Designing a minibinder against a DUF559 domain-containing protein

How can a small helical protein grip a surface where greasy side chains lie among negative charges? This site on a DUF559 domain-containing protein posed that problem: a helical face bearing glutamates ran beside a loop mixing acidic and hydrophobic residues. Covering nonpolar atoms is generally favorable, but stripping water from a carboxylate is costly unless a partner takes its place.

The target sequence: MPDNNDITKRRPGKTQQARRLRKTNTEEEYRLWSDLRDRRLNGHKFARQIPLGPYLVDFLCRDKSLIVEIDGFQHAASPSDVIRSRWLNTHGYSVLRFWNHEITSERRAVLETVLAALEGQIFERDDVLRFYPAIQLTEHGGK

The starting binder, 66 residues long: MEELRRELRREIRRQMEELKRRIEERGIPPDSRAGKAYRFIARQFSRGASPLFLFFLLRKLARVLD

Modelled complex:
């Protein structure tokens, strides 16, 4: 599936490092999915690789309108990431983000954070937890 | 293993109190990034959240305050 993070395309100088960082997120996606699939996290249903408008999101719990995403370092700095996040928030989705190293070394804490968001314990924008709530503009905005 | 759990909760409480003191000394507002994070941690502590989760949250807050 082609996107701006497609690591199969080669470019001079910077491409190999960017490809490594994007590749690392793929491994962490698989690890997190093994914990979310089949309602393993307190019965909540997640799906992965879900198209929402022009974007493909890592994990979605539809019942709670919660997106969970794994970020590499470059992903967090991109202006297109700001546009993407705003689109998701204005269309009724809350976004919870983790760094790839948190998936590998803080597995249990990551899952407890996801669960806290699913259960409404995290409900305000929180740049420390990297939680970005849906923006409630209209009834048909993104739900 | 209850002795370890009690020791971990005492250490968590100590770190929470230190971070609260740092927040108050700097005049950081309660609706700020750090203030919101502290309130969330305090809620999870009172609800009996696991020590690993609480230490993770405390590390995140401490980095913001550094």
């Amino acid at each position: 599936m082609p996107d701006n993070n497609d690591i199969t395309k080669r470019r001079p100088g910077k491409t190999q490092q960017a490809r490594r960082l994007r590749k690392t997120n793929t491994e962490e996606e698989y690890r997190l999915w093994s914990d979310l699939r089949d309602r393993r996290l307190n019965g909540h249903k997640f799906a992965r690789q879900i198209p929402l408008g022009p974007y493909l999101v890592d994990f979605l719990c539809r019942d709670k309108s919660l997106i969970v995403e794994i970020d590499g370092f470059q992903h967090a700095a991109s202006p297109s990431d700001v546009i993407r996040s705003r689109w998701l928030n204005t269309h009724g989705y809350s976004v919870l983000r983790f760094w790839n190293h948190e998936i590998t070394s803080e597995r249990r804490a990551v899952l407890e954070t996801v669960l806290a968001a699913l259960e409404g314990q995290i409900f305000e924008r929180d740049d420390v937890l990297r939680f970005y709530p849906a923006i409630q503009l209209t009834e048909h905005g993104g739900k | 293993m209850e002795e370890l759990r009690r020791e971990l909760r005492r250490e968590i409480r100590r770190q929470m109190e230190e971070l609260k003191r740092r927040i108050e000394e700097r005049g950081i507002p309660p609706d700020s990034r750090a203030g919101k994070a502290y309130r969330f941690i305090a809620r999870q502590f009172s609800r009996g959240a696991s020590p690993l989760f609480l230490f993770f949250l405390l590390r995140k807050l401490a980095r913001v305050l550094d």

All structures and binding outcomes here were computational predictions, and none was measured.

The binder met the target with its second and third helices. Each variant was made from the best design so far, called the parent sequence, and compared with it. Substitutions always belong to the binder, and residues numbered above 66 belong to the target.

1. We began with A37G/S50P/F56L. In helix 2, binder A37 lay against target V128; S50, in the connecting loop, hydrogen-bonded to E112; and F56, in helix 3, covered E102, E106 and A109. Predicted binding was much stronger, and this became the parent sequence. The binder shifted, with G37 grazing D126 and V128, P50 brushing E112 and Q121, and L56 resting on E106 and A109. R43 replaced K36 as the salt-bridge partner of E124, R47 reached F123, F40 traded I122 for D126, and Q44 lost its hydrogen bond to Q121. Less bulk may have allowed closer seating, though no single substitution could be credited.

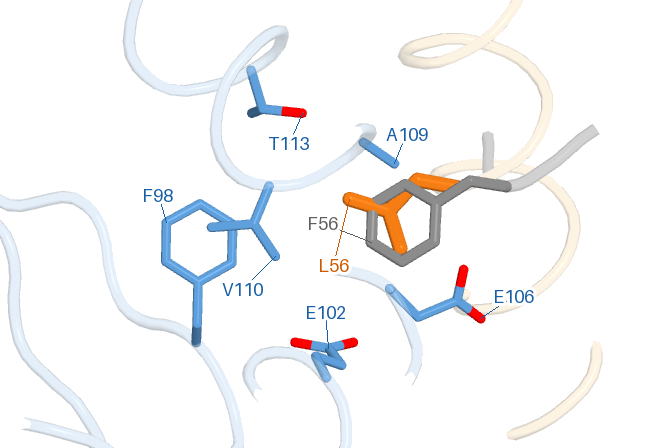
Binder F56L near target E102, E106 and A109, with the old side chain gray, the new one orange and target residues blue. In every panel, a dashed line is a polar contact in that particular model; the text follows the consensus of the predictions, so the two can differ.

2. In K36T/F40G/R47Y/L52V, the outgoing K36 had skimmed D126, F40 had covered D126 and L129, R47 had engaged F123 and E124, and L52 had leaned on R108, A109 and E112. The variant ranked far lower and was dropped. It could not be placed reliably on the target, perhaps because an aromatic ring and a salt bridge were removed together.

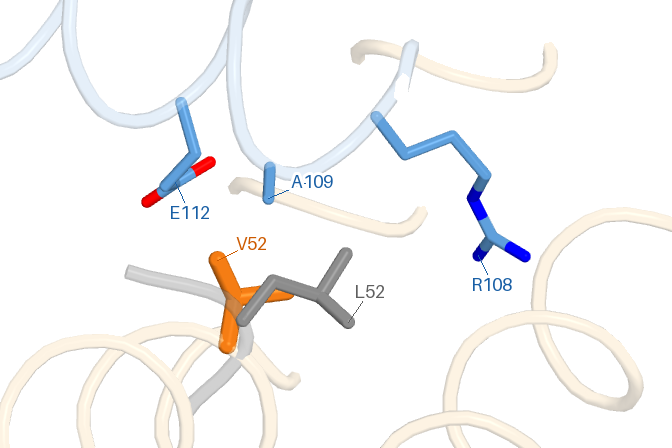
Binder L52V beside target R108, A109 and E112.

3. L52E/L56F changed two helix 3 leucines, the first touching R108, A109 and E112, the second E106 and A109. The pair was expected to reduce affinity greatly, so the parent stayed. E52 formed a salt bridge with R108 and F56 regained E102, but the R43–E124, R47–F123 and F40–D126 contacts vanished. The bulkier ring may have disturbed how helix 2 met the target loop.

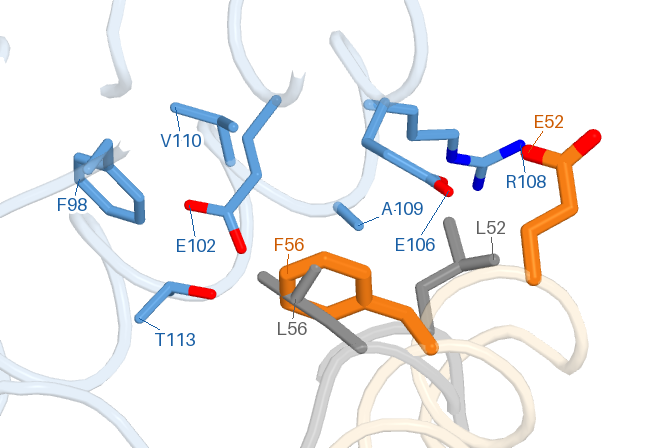
Binder L52E and L56F with target E102, E106, R108 and A109.

4. Next came F53H/L61I, also in helix 3, where F53 nestled against T113, I122 and L129, and L61 against V128. Predicted binding was far weaker, and neither substitution was kept. No dependable arrangement emerged. A polar histidine probably suited this largely hydrophobic patch poorly, although the isoleucine could have contributed.

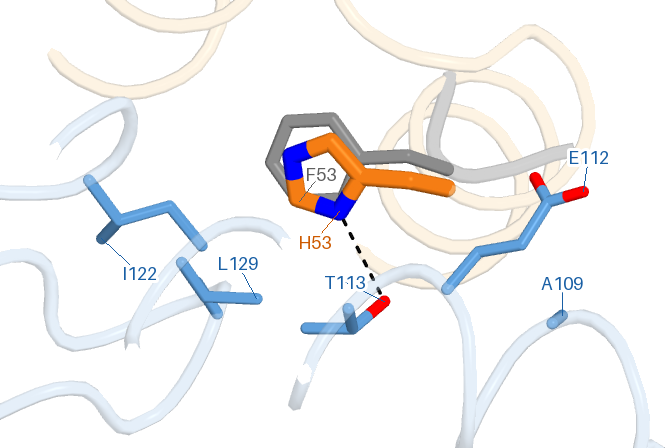
Binder F53H among target T113, I122 and L129.

5. F40M/F53L/K60L altered residues gathered around target L129. Beyond that leucine, F40 touched D126, F53 touched T113 and I122, and K60 lay along V128 while pairing with E102. The combination was predicted to be very harmful and was discarded. Its placement was uncertain, but leucine could not have replaced lysine's charge, which was one plausible cost.

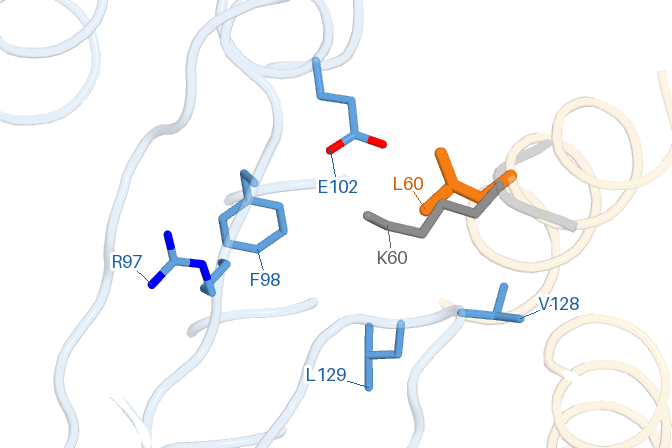
Binder K60L, with the variant laid onto the earlier design's pose, near target E102, V128 and L129.

6. With L52E/F53M, we returned to the leucine beside R108, A109 and E112 and the ring against T113, I122 and L129. This variant ranked higher and became the parent sequence. E52 kept the leucine's neighbors, while M53 contacted T113 and I122. Flexible methionine may have fitted more easily, and glutamate may have complemented R108. Because L52E also appeared in variant 3, suspicion for that earlier loss fell on L56F.

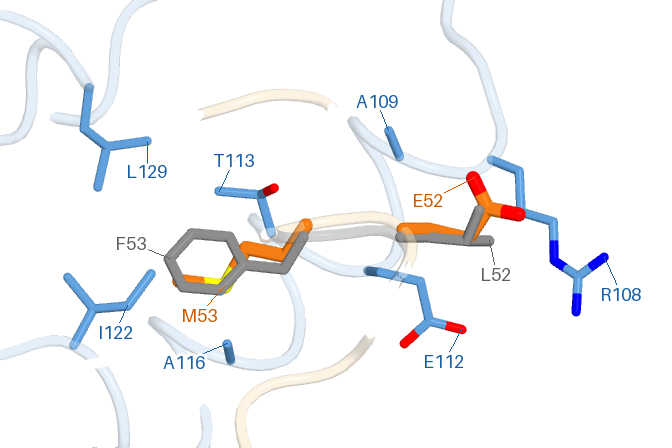
Binder L52E and F53M facing target R108, E112, T113 and I122.

7. F40Q/Q44E/P50R/L61K spanned the interface: F40 sat on D126 and L129, Q44 lightly met Q121 and E124, P50 rested on E112, and L61 on V128. Expected affinity fell sharply, leaving the parent in place. With no trustworthy bound structure, we could only infer that replacing nonpolar contacts with polar groups, and adding an acid near E124, was costly.

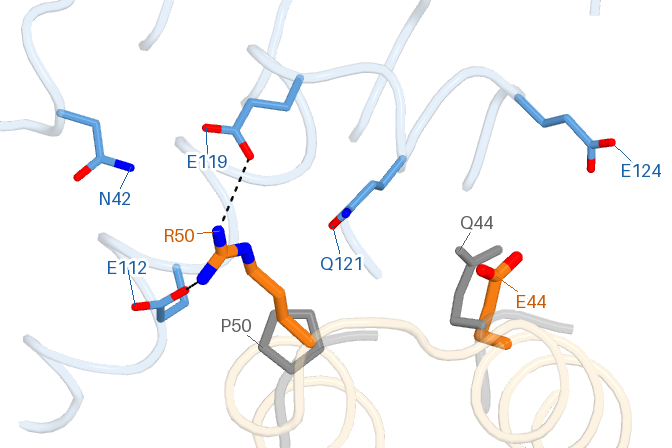
Binder P50R and Q44E with target E112, Q121 and E124.

8. K36N/F40K/K60N replaced a lysine grazing D126, the ring over D126 and L129, and the lysine spanning E102, V128 and L129. It ranked far below the parent and was set aside. Again the binder had no reliable placement. A positive charge near D126 apparently could not make up for what was removed.

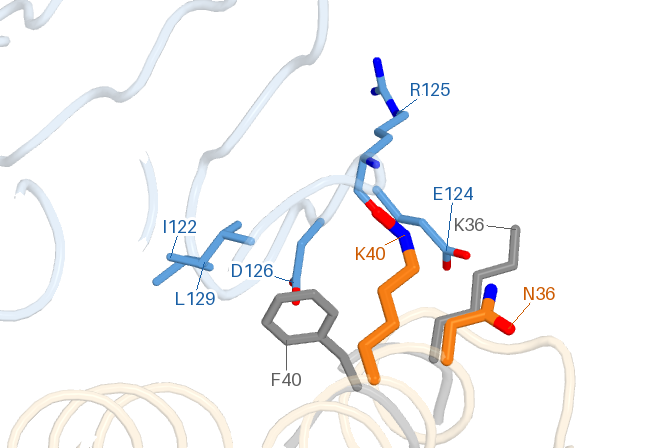
Binder F40K and K36N by target E124, D126 and L129.

9. R33K/L61V involved the helix 2 arginine lying on D127 and the leucine on V128. Predicted binding was weaker, so the parent stood. K33 touched D127 and V128, V61 retained V128, and K60 gained a hydrogen bond to that valine's backbone. These contacts did not explain the decline.

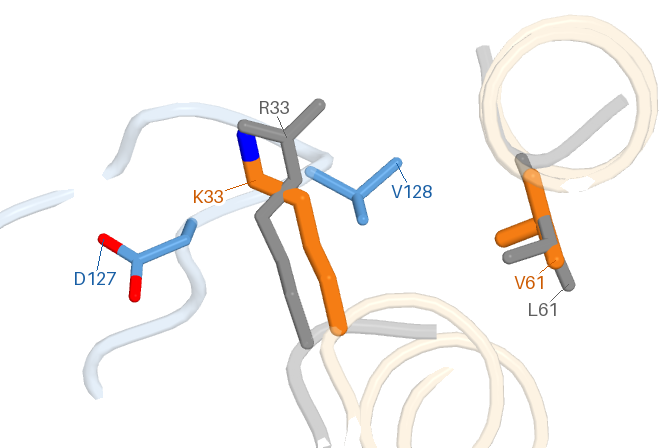
Binder R33K and L61V next to target D127 and V128.

10. R33I/P51L changed the same arginine at D127, along with a helix 3 proline that had no lasting target contact. The pair was expected to enhance affinity, and both were carried forward. I33 still lay on D127, while L51 stayed off the interface. Position 33 evidently did not need a charge; replacing proline might have helped the helix, but the effects were not separated.

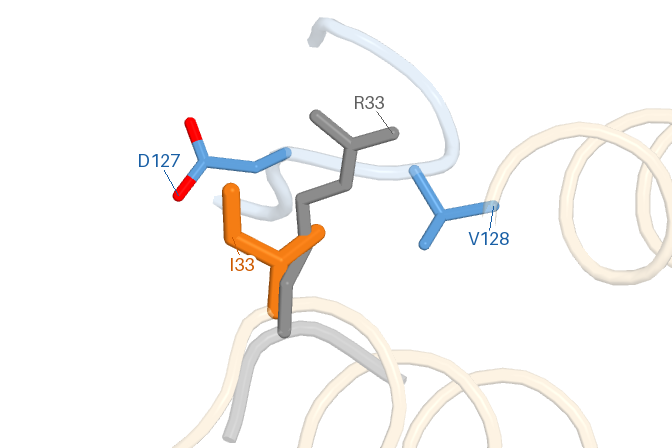
Binder R33I alongside target D127 and V128.

11. In R10A/Q44N, the helix 1 arginine had no persistent target partner, and the glutamine only skimmed Q121 and E124. The substitutions were predicted to be harmless but offered no clear gain, and the parent was retained. N44 brushed Q121, F40 gained E124, and P50 lost E112, changes that may have balanced out.

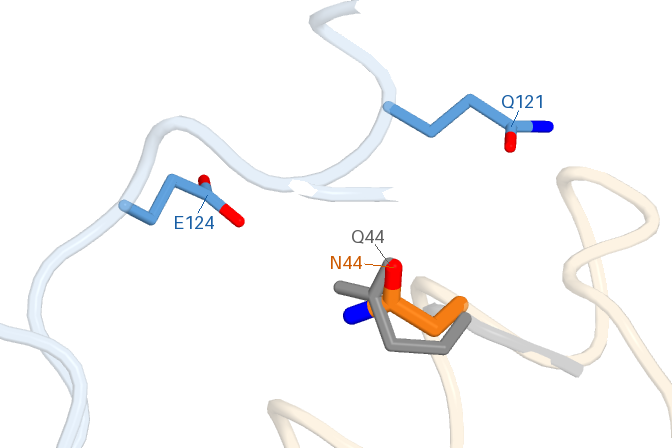
Binder Q44N near target Q121 and E124.

12. L8K/R10A/Q44N/L57A repeated that pair and also replaced L8, off the interface in helix 1, and L57, which pressed on L129 from helix 3. Predicted binding was stronger, and all four entered the parent sequence. A57 lightly touched V128 and L129, and N44 grazed Q121, I122 and E124. F40 gained I122 and E124, and P50 reached A116, although E52 lost a salt bridge to R108. Comparison with variant 11 pointed to L8K, L57A or both; the smaller alanine perhaps let its neighbors settle closer.

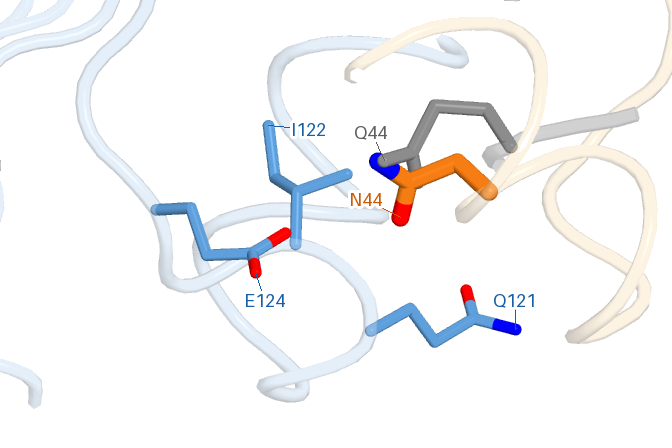
Binder Q44N with target Q121, I122 and E124.

13. We then examined N44D/R47I/K60W. N44 had skimmed the target loop, R47 had lain on F123 and paired with E124, and K60 had paired with E102 while covering V128 and L129. The variant ranked much lower and was not kept. The binder sat differently, with D44 and I47 disengaged and W60 against E112, A116 and L129, hydrogen-bonded to T113. Losing the basic side chains probably removed interactions that had oriented it.

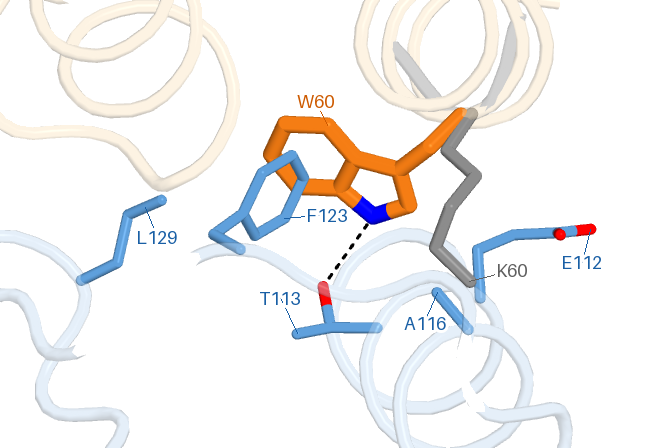
Binder K60W, with the old binder laid onto the new pose, near target E112, T113, A116 and L129.

14. A10E/N44M/L51P altered two positions without steady target contact, plus the asparagine brushing Q121, I122 and E124. The set was predicted to be harmful, and the parent remained. M44 grazed Q121 and E124, R43 added packing against E124, and L56 lost L129. Added negative charge or the restored proline might have mattered, but the contacts gave no clear answer.

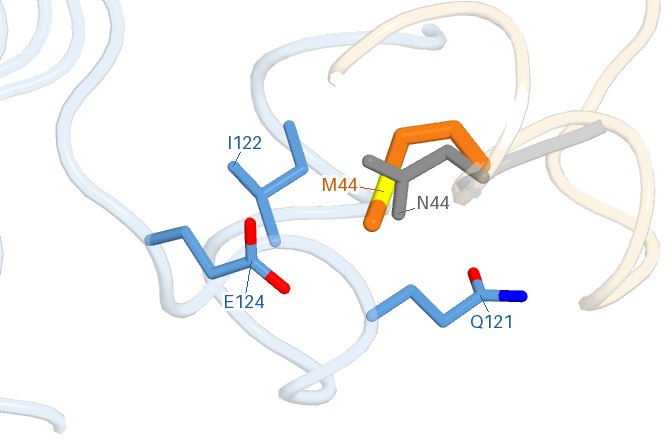
Binder N44M beside target Q121, I122 and E124.

15. In G37K/L56Y/A57L/R59K, the original G37 lightly met D126 and V128, L56 covered E106, A109 and L129, A57 grazed V128 and L129, and R59 formed a salt bridge with E106. Predicted binding weakened greatly, and the variant was dropped. No credible complex emerged, possibly because enlarging three side chains crowded the interface.

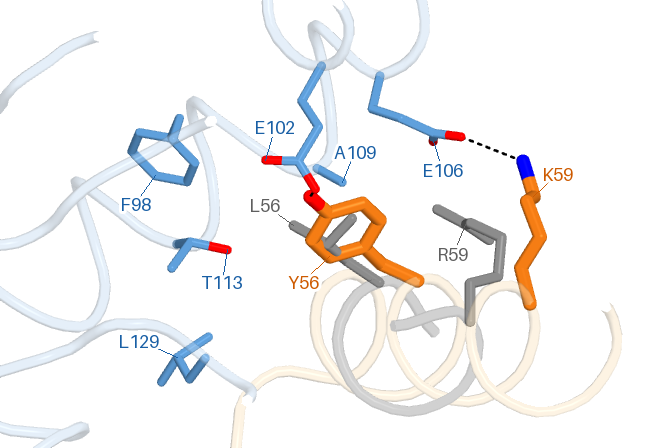
Binder L56Y and R59K facing target E102, E106, A109 and L129.

16. A10E/M53F changed the noncontacting helix 1 alanine and the methionine against T113, I122 and L129. It ranked far lower, so the parent was unchanged. F53 reached the same residues, but the R47–E124 salt bridge disappeared, as did the packing of L56 against L129 and K60 against E102. The rigid ring may have displaced its neighbors, though A10E could have shared the blame.

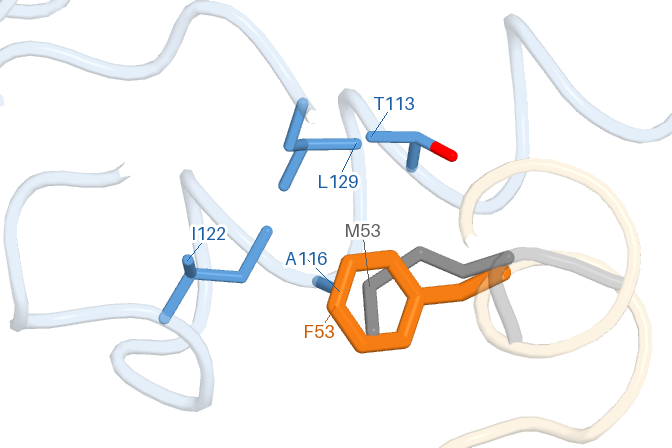
Binder M53F among target T113, A116, I122 and L129.

17. N44Q/M53F combined that substitution at the T113, I122 and L129 patch with a longer amide where N44 skimmed Q121, I122 and E124. This was expected to reduce affinity substantially and was not adopted. F53 kept methionine's partners, Q44 hydrogen-bonded to E124, and R63 paired with E102. Yet F40 lost I122, and L56 and K60 lost the same packing as in variant 16. The repetition suggested that phenylalanine was the main liability.

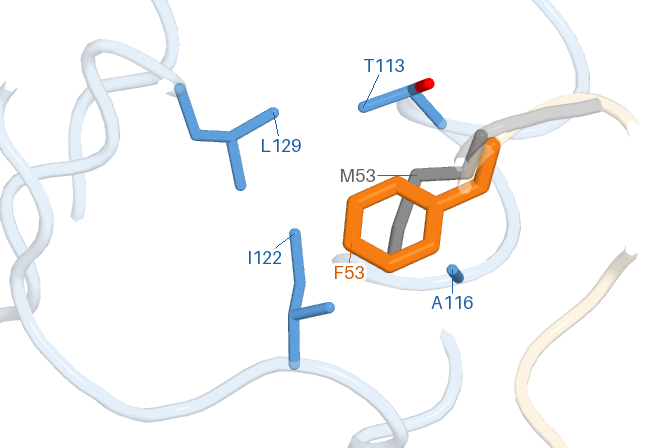
Binder M53F with target T113, A116, I122 and L129.

The best design was variant 12, which ranked far higher than the start and carried L8K/R10A/R33I/A37G/Q44N/S50P/P51L/L52E/F53M/F56L/L57A.

Its sequence: MEELRREKRAEIRRQMEELKRRIEERGIPPDSIAGKGYRFIARNFSRGAPLEMLFLALRKLARVLD

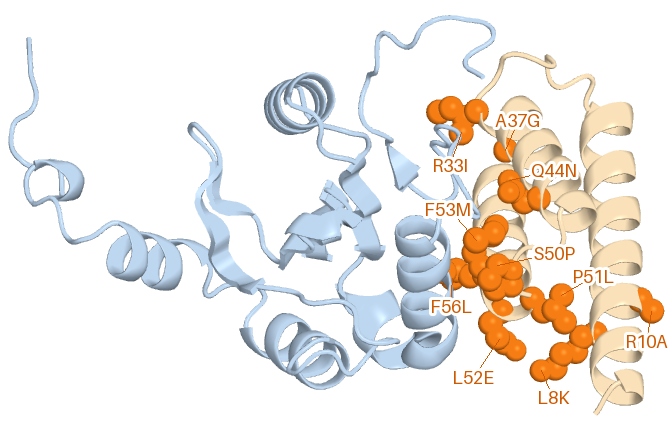
The whole final complex, with the target pale blue, the binder pale orange and side chains differing from the start as orange spheres.

What, then, did this target want? The predictions favored a closely fitted hydrophobic center around target I122 and L129: an aromatic ring at binder position 40, flexible methionine at 53 and leucine at 56, with L61 covering V128. Small residues at 37 and 57, proline at 50 and isoleucine at 33 accompanied gains. Around that center, the favored design answered acids with long basic side chains, R43 and R47 meeting E124, R59 meeting E106 and K60 meeting E102, while E52 lay beside R108.

The predictions disfavored variants that removed F40, R47 or K60, put aromatic rings back at 53 or 56, or made the hydrophobic contacts at 40, 53 and 61 polar. Since substitutions always came in groups, these preferences remained inferences. Together they favored modest nonpolar bulk in the middle and complementary charges around the rim.